The site on this DUF2493 domain-containing protein from Eubacteriales poses a problem of mixed chemistry. Aromatic and aliphatic side chains from a helix and neighboring strands lie among polar and charged groups. A binder has to cover the greasy surface while making up for the water it strips from any polar atoms.

Target sequence: MRVAIIGSRSITMDAYEDMVRFIPRGASEIVSGGAEGADQLAAEYARRASLPLKVFRPDYTRGGKSAPLQRNIQIVRYSDYVLALWDGRSRGTAHVIHHCIQEYTPIHVLIIRDGKLAETLFGQEDGHLLCPSAE

Starting design, a 93-residue minibinder: QKKKKREELAEYILRKLRQIFHLSGDEAREELEDLKRVLRKSDVLDDDDVELIIEILEIFMDLAASGPPNPRNFRNFLRQFERFIRREFERRQ

This is the structural model for those sequences.
Amino acid sequence: MRVAIIGSRSITMDAYEDMVRFIPRGASEIVSGGAEGADQLAAEYARRASLPLKVFRPDYTRGGKSAPLQRNIQIVRYSDYVLALWDGRSRGTAHVIHHCIQEYTPIHVLIIRDGKLAETLFGQEDGHLLCPSAE
Amino acid sequence: QKKKKREELAEYILRKLRQIFHLSGDEAREELEDLKRVLRKSDVLDDDDVELIIEILEIFMDLAASGPPNPRNFRNFLRQFERFIRREFERRQ
Repeated sequence: MRVAIIGSRSITMDAYEDMVRFIPRGASEIVSGGAEGADQLAAEYARRASLPLKVFRPDYTRGGKSAPLQRNIQIVRYSDYVLALWDGRSRGTAHVIHHCIQEYTPIHVLIIRDGKLAETLFGQEDGHLLCPSAE
Repeated sequence: QKKKKREELAEYILRKLRQIFHLSGDEAREELEDLKRVLRKSDVLDDDDVELIIEILEIFMDLAASGPPNPRNFRNFLRQFERFIRREFERRQ
């Protein structure tokens, strides 16, 4: 299983232990964007777990200002599962979430506040719809 | 009283989202901006919770604007957002 670990540049190593609890047991390759923040936690996990690390960096010579967004699409399409560490503010992480939902890539979002896990979103679902009419 | 206001706000958010689903781009954006104003004036949630909800609403708008989404993914997103909203309003003491 190719597991992407991505997220906000504001994420620090304080979130590492919280993050590890959500990494699927079947992870065989870690995928990262190579940036600061959450991407550094991805690299550290791959190192500690002795897993391969695949890094997708922006190609500014081809993508110009949109290179980080194009890189994010590459990550989503390459990966079997995405773990996103989000400060609730970064637009780059919001774009990854958007593409995962649009392309059927499983995603789990960890909301990080003050260096610690505050909330989770979009975890695995077995059932199809819990219909809004169930309200 | 504060618990009742939270429940009313949660119902308002969810109802507004269902309405936005049936609107065109400019109308949908206008309704979303109105919803953001209601959220920011509310005194029943922390500022951090309000801003998180707003960012998730912007993801919803980005999905709607990106062309026709996979309908199953879109319904799944709405359902998970609905669960999140209800959880946030219940957890808020």

All structures and effects on binding here come from a prediction model, so they are plausible estimates and not measurements. Each design makes one or more replacements in the running best, which at first is the starting design. That binder meets the target through its third and fourth helices and the loop connecting them.

## Design 1

What does Glu55→Ile, in the binder's third helix, do to binding?

Prediction: Affinity is expected to stay about the same, so the starting design remains the running best. Glu55 rests against the target's Trp86 and forms a salt bridge with its Arg91. Isoleucine gives up the charge pair but touches both residues and the target's Arg89. The pose shifts, and binder Ile56 leaves target Leu121, so gains and losses may cancel.

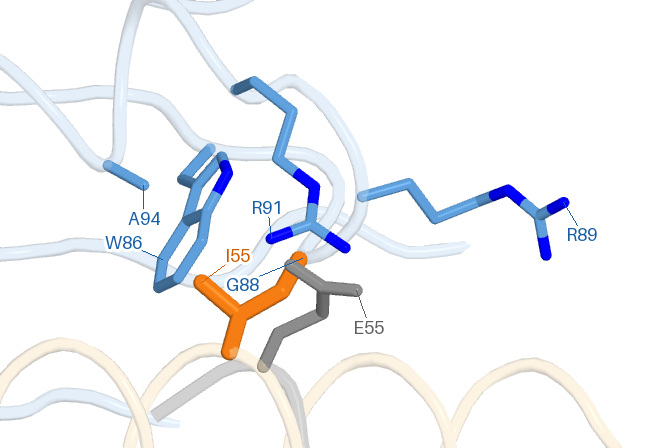
Glu55→Ile, with the old side chain in gray, the new one in orange, and target residues including Trp86, Arg89 and Arg91 in blue. In every panel, a dashed line is a polar contact in that particular model; the discussion ignores those that don't recur across predictions.

## Design 2

How does the binder fare with Ile59→Leu + Arg72→Leu, in the third and fourth helices?

Prediction: It is a poorer predicted binder, and the pair is dropped. Ile59 sits among the target's Trp86, Ala94, Ile97 and His98, whereas Arg72 has no stable contact. The variant cannot be placed reliably on the target. Leucine's different branching may fit less well at position 59, but the second replacement could also contribute.

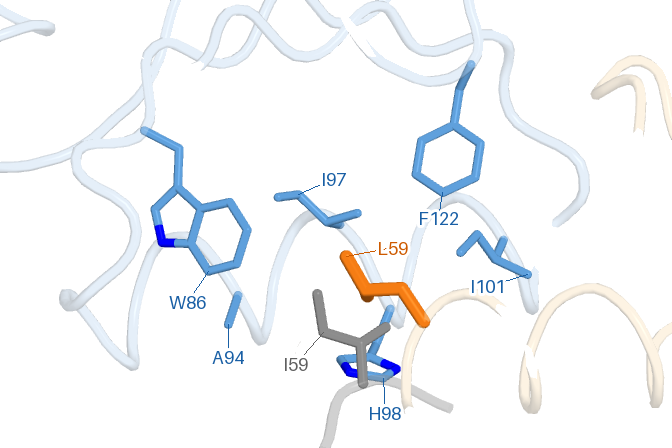
Ile59→Leu with target residues Trp86, Ala94, Ile97, His98, Ile101 and Phe122.

## Design 3

What follows from Asn70→Asp in the connecting loop?

Prediction: A large predicted gain makes this the running best. Asn70 lies against the target's Tyr104; aspartate keeps that contact and adds a hydrogen bond from its own backbone. Elsewhere, binder Phe60 meets target Phe122, binder Phe77 reaches target Ile107, and binder Gln80 bonds to the backbone of target Gln124, although the salt bridge from binder Arg83 to target Glu125 disappears. Aspartate may favor a loop shape that seats both helices better.

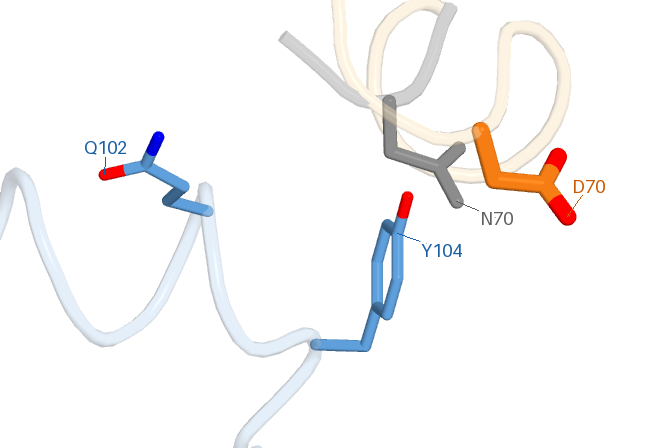
Asn70→Asp beside the target's Gln102 and Tyr104.

## Design 4

With Asp70 in place, what is the effect of Leu63→Ile + Pro69→Ser, in the third helix and the loop?

Prediction: The predicted effect is positive, and both replacements join the running best. Leu63 touches the target's His98, Ile101 and Gln102; isoleucine keeps the first two. Pro69 merely leans on that glutamine, whereas serine hydrogen-bonds to it through the backbone. Binder Gln80 loses its bond to target Gln124. Removing proline frees a backbone NH, which may suit this polar edge, though neither replacement can be credited alone.

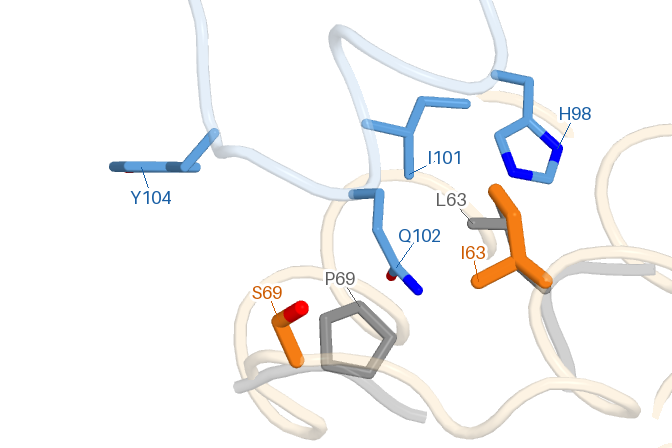
Leu63→Ile + Pro69→Ser with the target's His98, Ile101, Gln102 and Tyr104.

## Design 5

Does Asp48→Glu + Asn73→Met, in the third and fourth helices, alter affinity?

Prediction: The pair is expected to reduce affinity sharply and is discarded. The backbone of Asp48 bonds to target Arg113, which glutamate only grazes. Asn73 bonds to the backbone of target Ile101 and touches target Tyr104; methionine just rests on that isoleucine. Binder Phe60 also leaves the target's Ile101 and Phe122, suggesting that one or both longer side chains disturb the central packing.

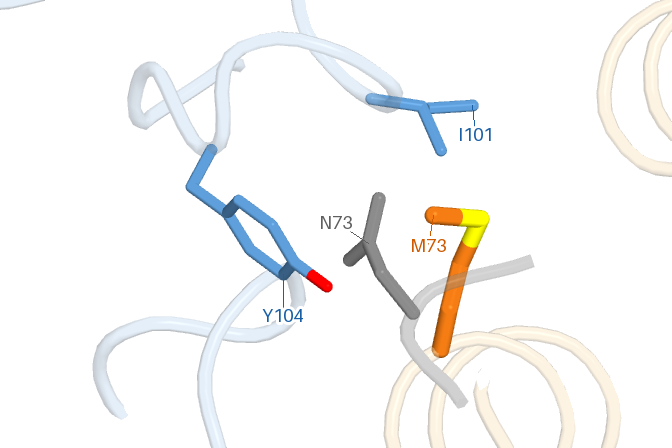
Asn73→Met near target residues Ile101 and Tyr104.

## Design 6

What comes of His22→Lys + Asn73→Lys, in the first and fourth helices?

Prediction: The computed effect is roughly neutral, and the running best stands. Position 22 has no lasting target contact before or after. Lys73 loses the bond to target Ile101 but stays against target Tyr104, which also gains contacts with binder Ser69 and Phe77. The Asn73 hydrogen bond thus seems dispensable, and its loss alone is unlikely to explain design 5.

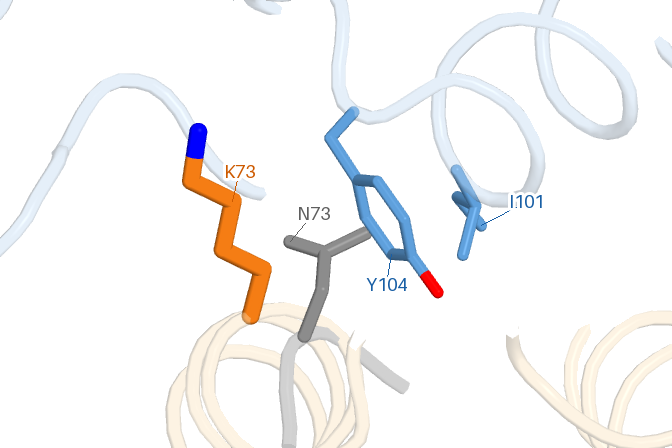
Asn73→Lys with the target's Ile101 and Tyr104.

## Design 7

What happens when Asp62→Asn removes a charge from the third helix?

Prediction: The replacement is computed to be strongly unfavorable and is not kept. Both side chains only brush target His98, so the local contact does not explain the result. Farther away, binder Phe60 loses its packing and binder Gly67 loses its backbone bond to target Gln102. The charge may help position the helix indirectly.

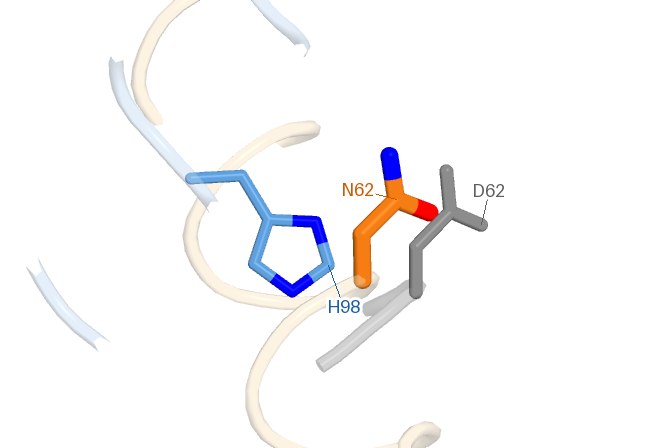
Asp62→Asn next to target His98.

## Design 8

How does Glu55→Ile behave now that the binder carries Ile63, Ser69 and Asp70?

Prediction: Predicted affinity is again essentially unchanged, so Glu55 stays. Here glutamate contacts target Trp86, and isoleucine adds target Arg89. Binder Gly67 and Ser69 lose their bonds to target Gln102, while the serine gains one to target Tyr104. Both tests suggest that either side chain offers the tryptophan enough nonpolar surface.

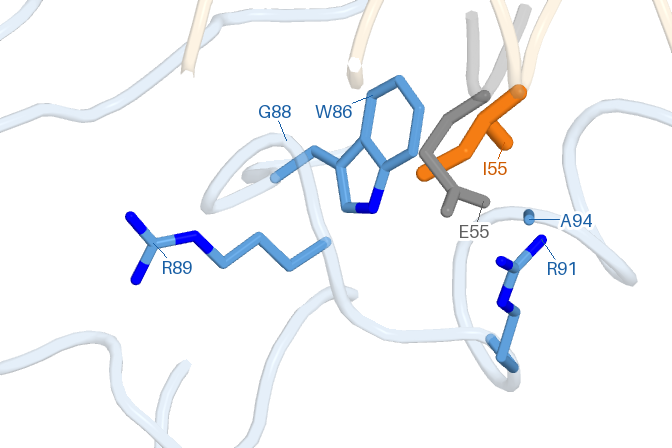
Glu55→Ile among target residues including Trp86, Arg89 and Arg91.

## Design 9

What is the result of Pro68→Arg in the loop?

Prediction: There is a large predicted loss, and proline is retained. Pro68 makes only glancing contact with target Gln102, yet the arginine variant has no dependable docking arrangement. Proline's ring restricts the backbone, so its value may lie in shaping the loop.

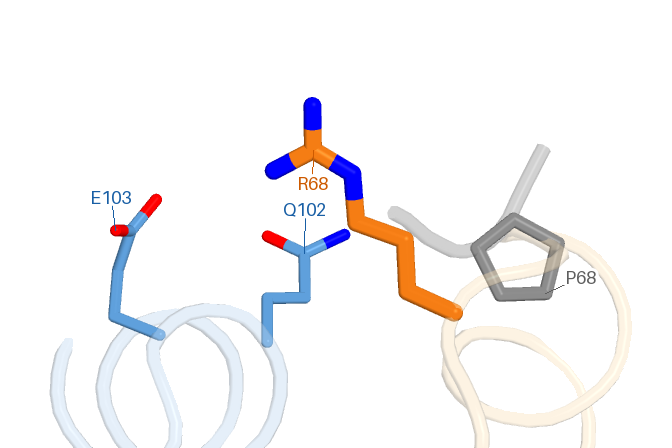
Pro68→Arg with the target's Gln102 and Glu103.

## Design 10

And what about the opposite charge, Pro68→Asp?

Prediction: This too is a far poorer predicted binder and is set aside. Proline's light touch on target Gln102 gives way to no steady contact. Binder Ser66 gains a bond to that glutamine, but binder Gly67 loses one and Phe60 disengages. Since both charges fare badly, the missing ring is the likelier cause.

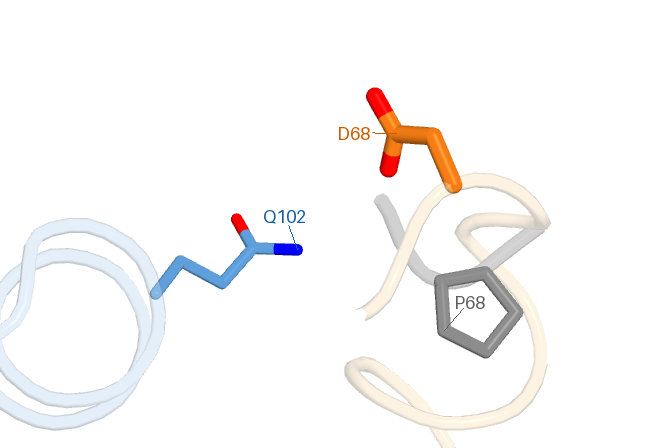
Pro68→Asp near target Gln102.

## Design 11

How does the neighboring loop position respond to Gly67→Pro?

Prediction: The predicted effect is negative, so glycine stays. The backbone of Gly67 bonds to target Gln102, whereas proline finds no regular partner. Binder Ser69 and Asn73 also lose their bonds to the target's Gln102 and Ile101, respectively. Proline lacks a backbone NH and cannot adopt many of glycine's conformations, either of which could upset this turn.

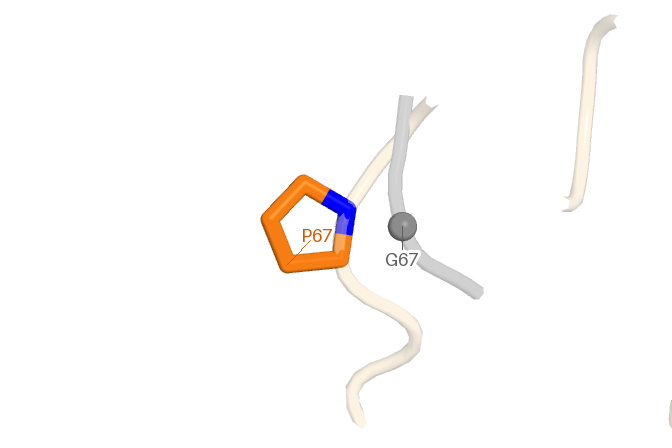
Gly67→Pro, with no target residue close enough to be drawn.

## Design 12

What does Ser66→Ala do at the end of the third helix?

Prediction: It is expected to reduce affinity greatly and is not adopted. Ser66 hardly reaches target Gln102, but with alanine no convincing bound arrangement emerges. So slight a contact cannot account for this. Serine hydroxyls often stabilize helix ends, which is one possible explanation.

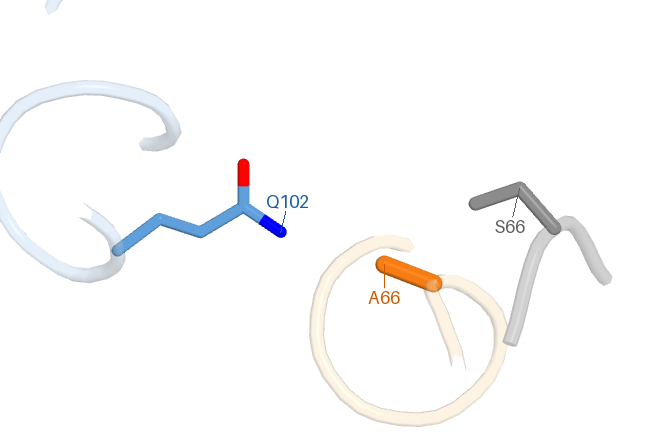
Ser66→Ala beside target Gln102.

## Design 13

What is the effect of exchanging nonpolar side chains in the third helix with Ile63→Met?

Prediction: The exchange is computed to be highly unfavorable, and Ile63 remains. Isoleucine nestles against the target's His98 and Ile101; with methionine, the binder's placement becomes uncertain. Leucine and isoleucine both pack here, suggesting that a compact, branched side chain suits the spot better than a long, flexible one.

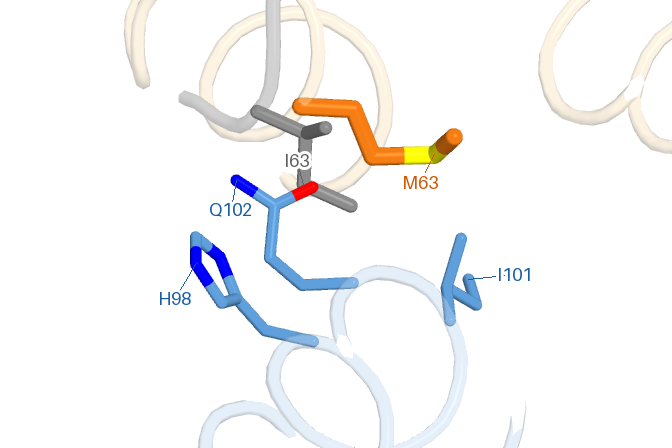
Ile63→Met laid onto the earlier design's pose, with the target's His98, Ile101 and Gln102.

## Design 14

How does Asp48→Tyr + Phe60→Gly, both in the third helix, compare with the running best?

Prediction: It brings a large predicted loss and is dropped. Tyr48 trades the backbone bond to target Arg113 for packing against it, and bonds to the backbone of target Asp87. Gly60 retains none of phenylalanine's contact with the target's Ile101 and Phe122, and binder Phe77 leaves target Ile107. Glycine probably opens a gap and weakens the helix, although its share of the loss is not isolated.

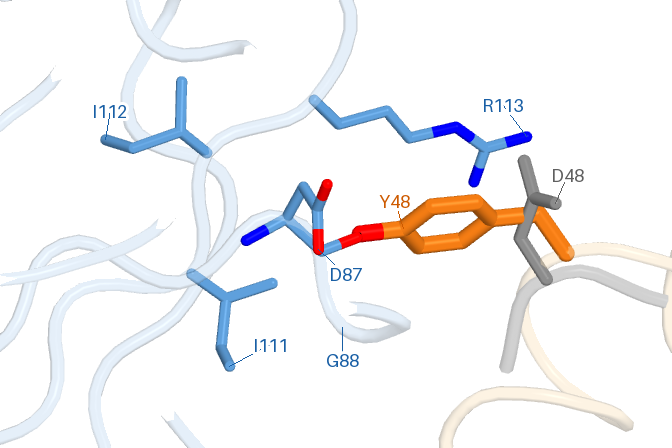
Asp48→Tyr with target residues including Asp87, Ile111 and Arg113.

## Design 15

What results from Leu52→Val + Gly67→Phe, in the third helix and the loop?

Prediction: The predicted effect is strongly negative, and neither is carried forward. Leu52 lies against the target's Trp86 and Ile111, and Gly67 bonds to its Gln102. The new complex is too uncertain to assign contacts. Valine may be too short, phenylalanine may strain the turn, or both.

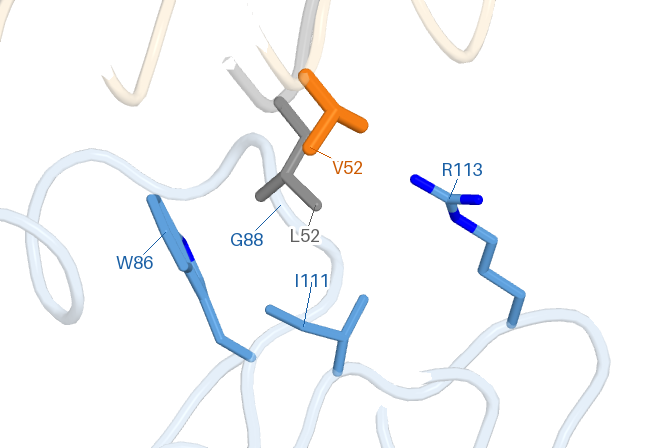
Leu52→Val laid onto the earlier design's pose, with the target's Trp86, Gly88, Ile111 and Arg113.

## Design 16

How does Arg87→Thr in the fourth helix affect the binder?

Prediction: It becomes a much poorer predicted binder, so arginine is kept. Arg87 forms a salt bridge with target Glu119 and bonds to the backbone of target Thr120. Short, uncharged threonine scarcely reaches the glutamate. The pose shifts and binder Asp48 and Phe60 lose contacts, suggesting that arginine anchors the binder on this strand.

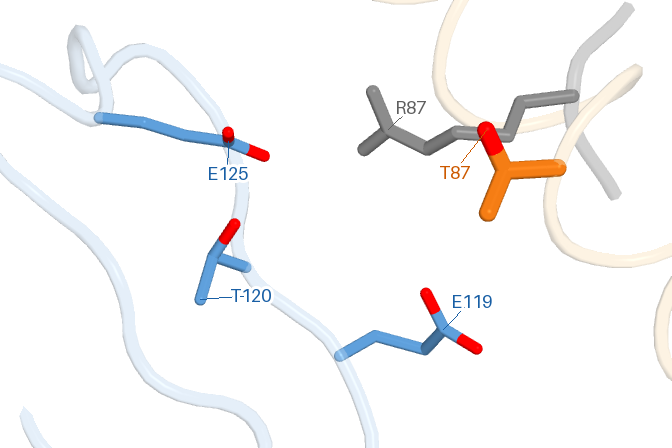
Arg87→Thr with target residues Glu119, Thr120 and Glu125.

## Design 17

What does Leu52→His do in the third helix?

Prediction: Histidine is expected to reduce affinity substantially, leaving the running best as it is. Leucine covers the target's Trp86 and Ile111, whereas the variant finds no well-defined position. A flat, polar ring is probably a poor match for this greasy patch.

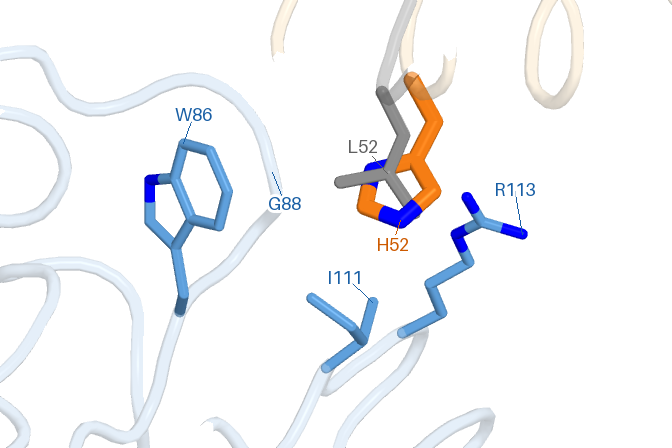
Leu52→His laid onto the earlier design's pose, near the target's Trp86, Gly88, Ile111 and Arg113.

## Design 18

What follows from Glu55→Pro + Ser69→His, in the third helix and the loop?

Prediction: The pair is computed to be very unfavorable and is not retained. Glu55 touches target Trp86 and Ser69 bonds to target Gln102, but the variant yields no trustworthy complex. Proline within a helix interrupts backbone hydrogen bonding and is a plausible cause, though histidine may contribute.

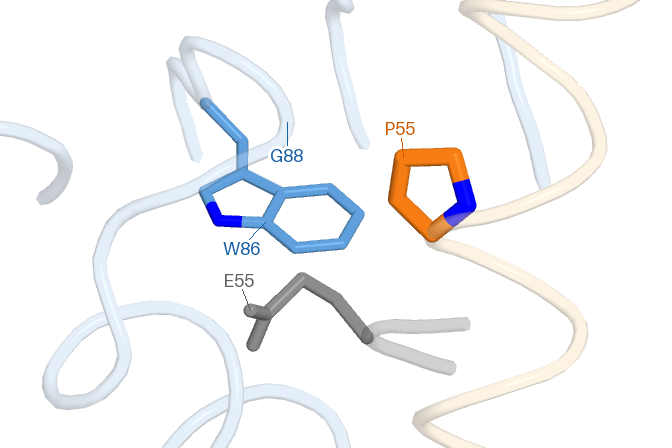
Glu55→Pro beside the target's Trp86 and Gly88.

## What this target wants

The best predicted binder overall is design 4, which carries Leu63→Ile + Pro69→Ser + Asn70→Asp. It shows a large predicted gain over the start and has a confidently modelled interface.

Final sequence: QKKKKREELAEYILRKLRQIFHLSGDEAREELEDLKRVLRKSDVLDDDDVELIIEILEIFMDIAASGPSDPRNFRNFLRQFERFIRREFERRQ

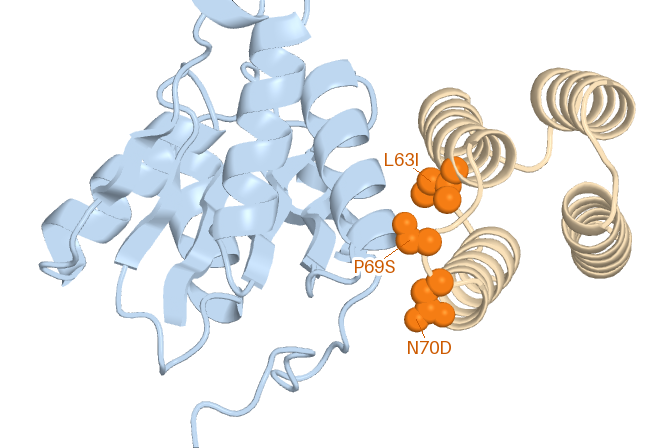
The whole final complex, with the target in pale blue, the binder in pale orange, and side chains that differ from the start as orange spheres.

The predictions favor a closely fitted nonpolar center. Branched aliphatic side chains at binder positions 52, 56, 59 and 63 cover the target from Trp86 and Ile111 to His98 and Ile101. The binder's aromatic Phe60, Phe77 and Phe84 together meet the target's Ile101, Ile107, Leu121 and Phe122, and lost Phe60 packing accompanies several large predicted losses.

Around that center, they favor complementary charges: binder Arg87 against target Glu119, and binder Asp49, never varied, against target Arg113. Near the target's Gln102 and Tyr104, they favor a loop of Gly67, Pro68, Ser69 and Asp70 that offers backbone hydrogen bonds, preceded by acidic Asp62 and hydroxyl-bearing Ser66. There is some latitude for isoleucine at binder position 55 and lysine at 73.

The predictions disfavor histidine at binder position 52, methionine at 63, proline at 67 and a short, neutral threonine at 87. Paired replacements also caution, less directly, against glycine or proline within the third helix. Light contact does not make a position free to change: the binder's Asp62, Ser66 and Pro68 hardly touch the target, yet every replacement tried there brings a large predicted loss.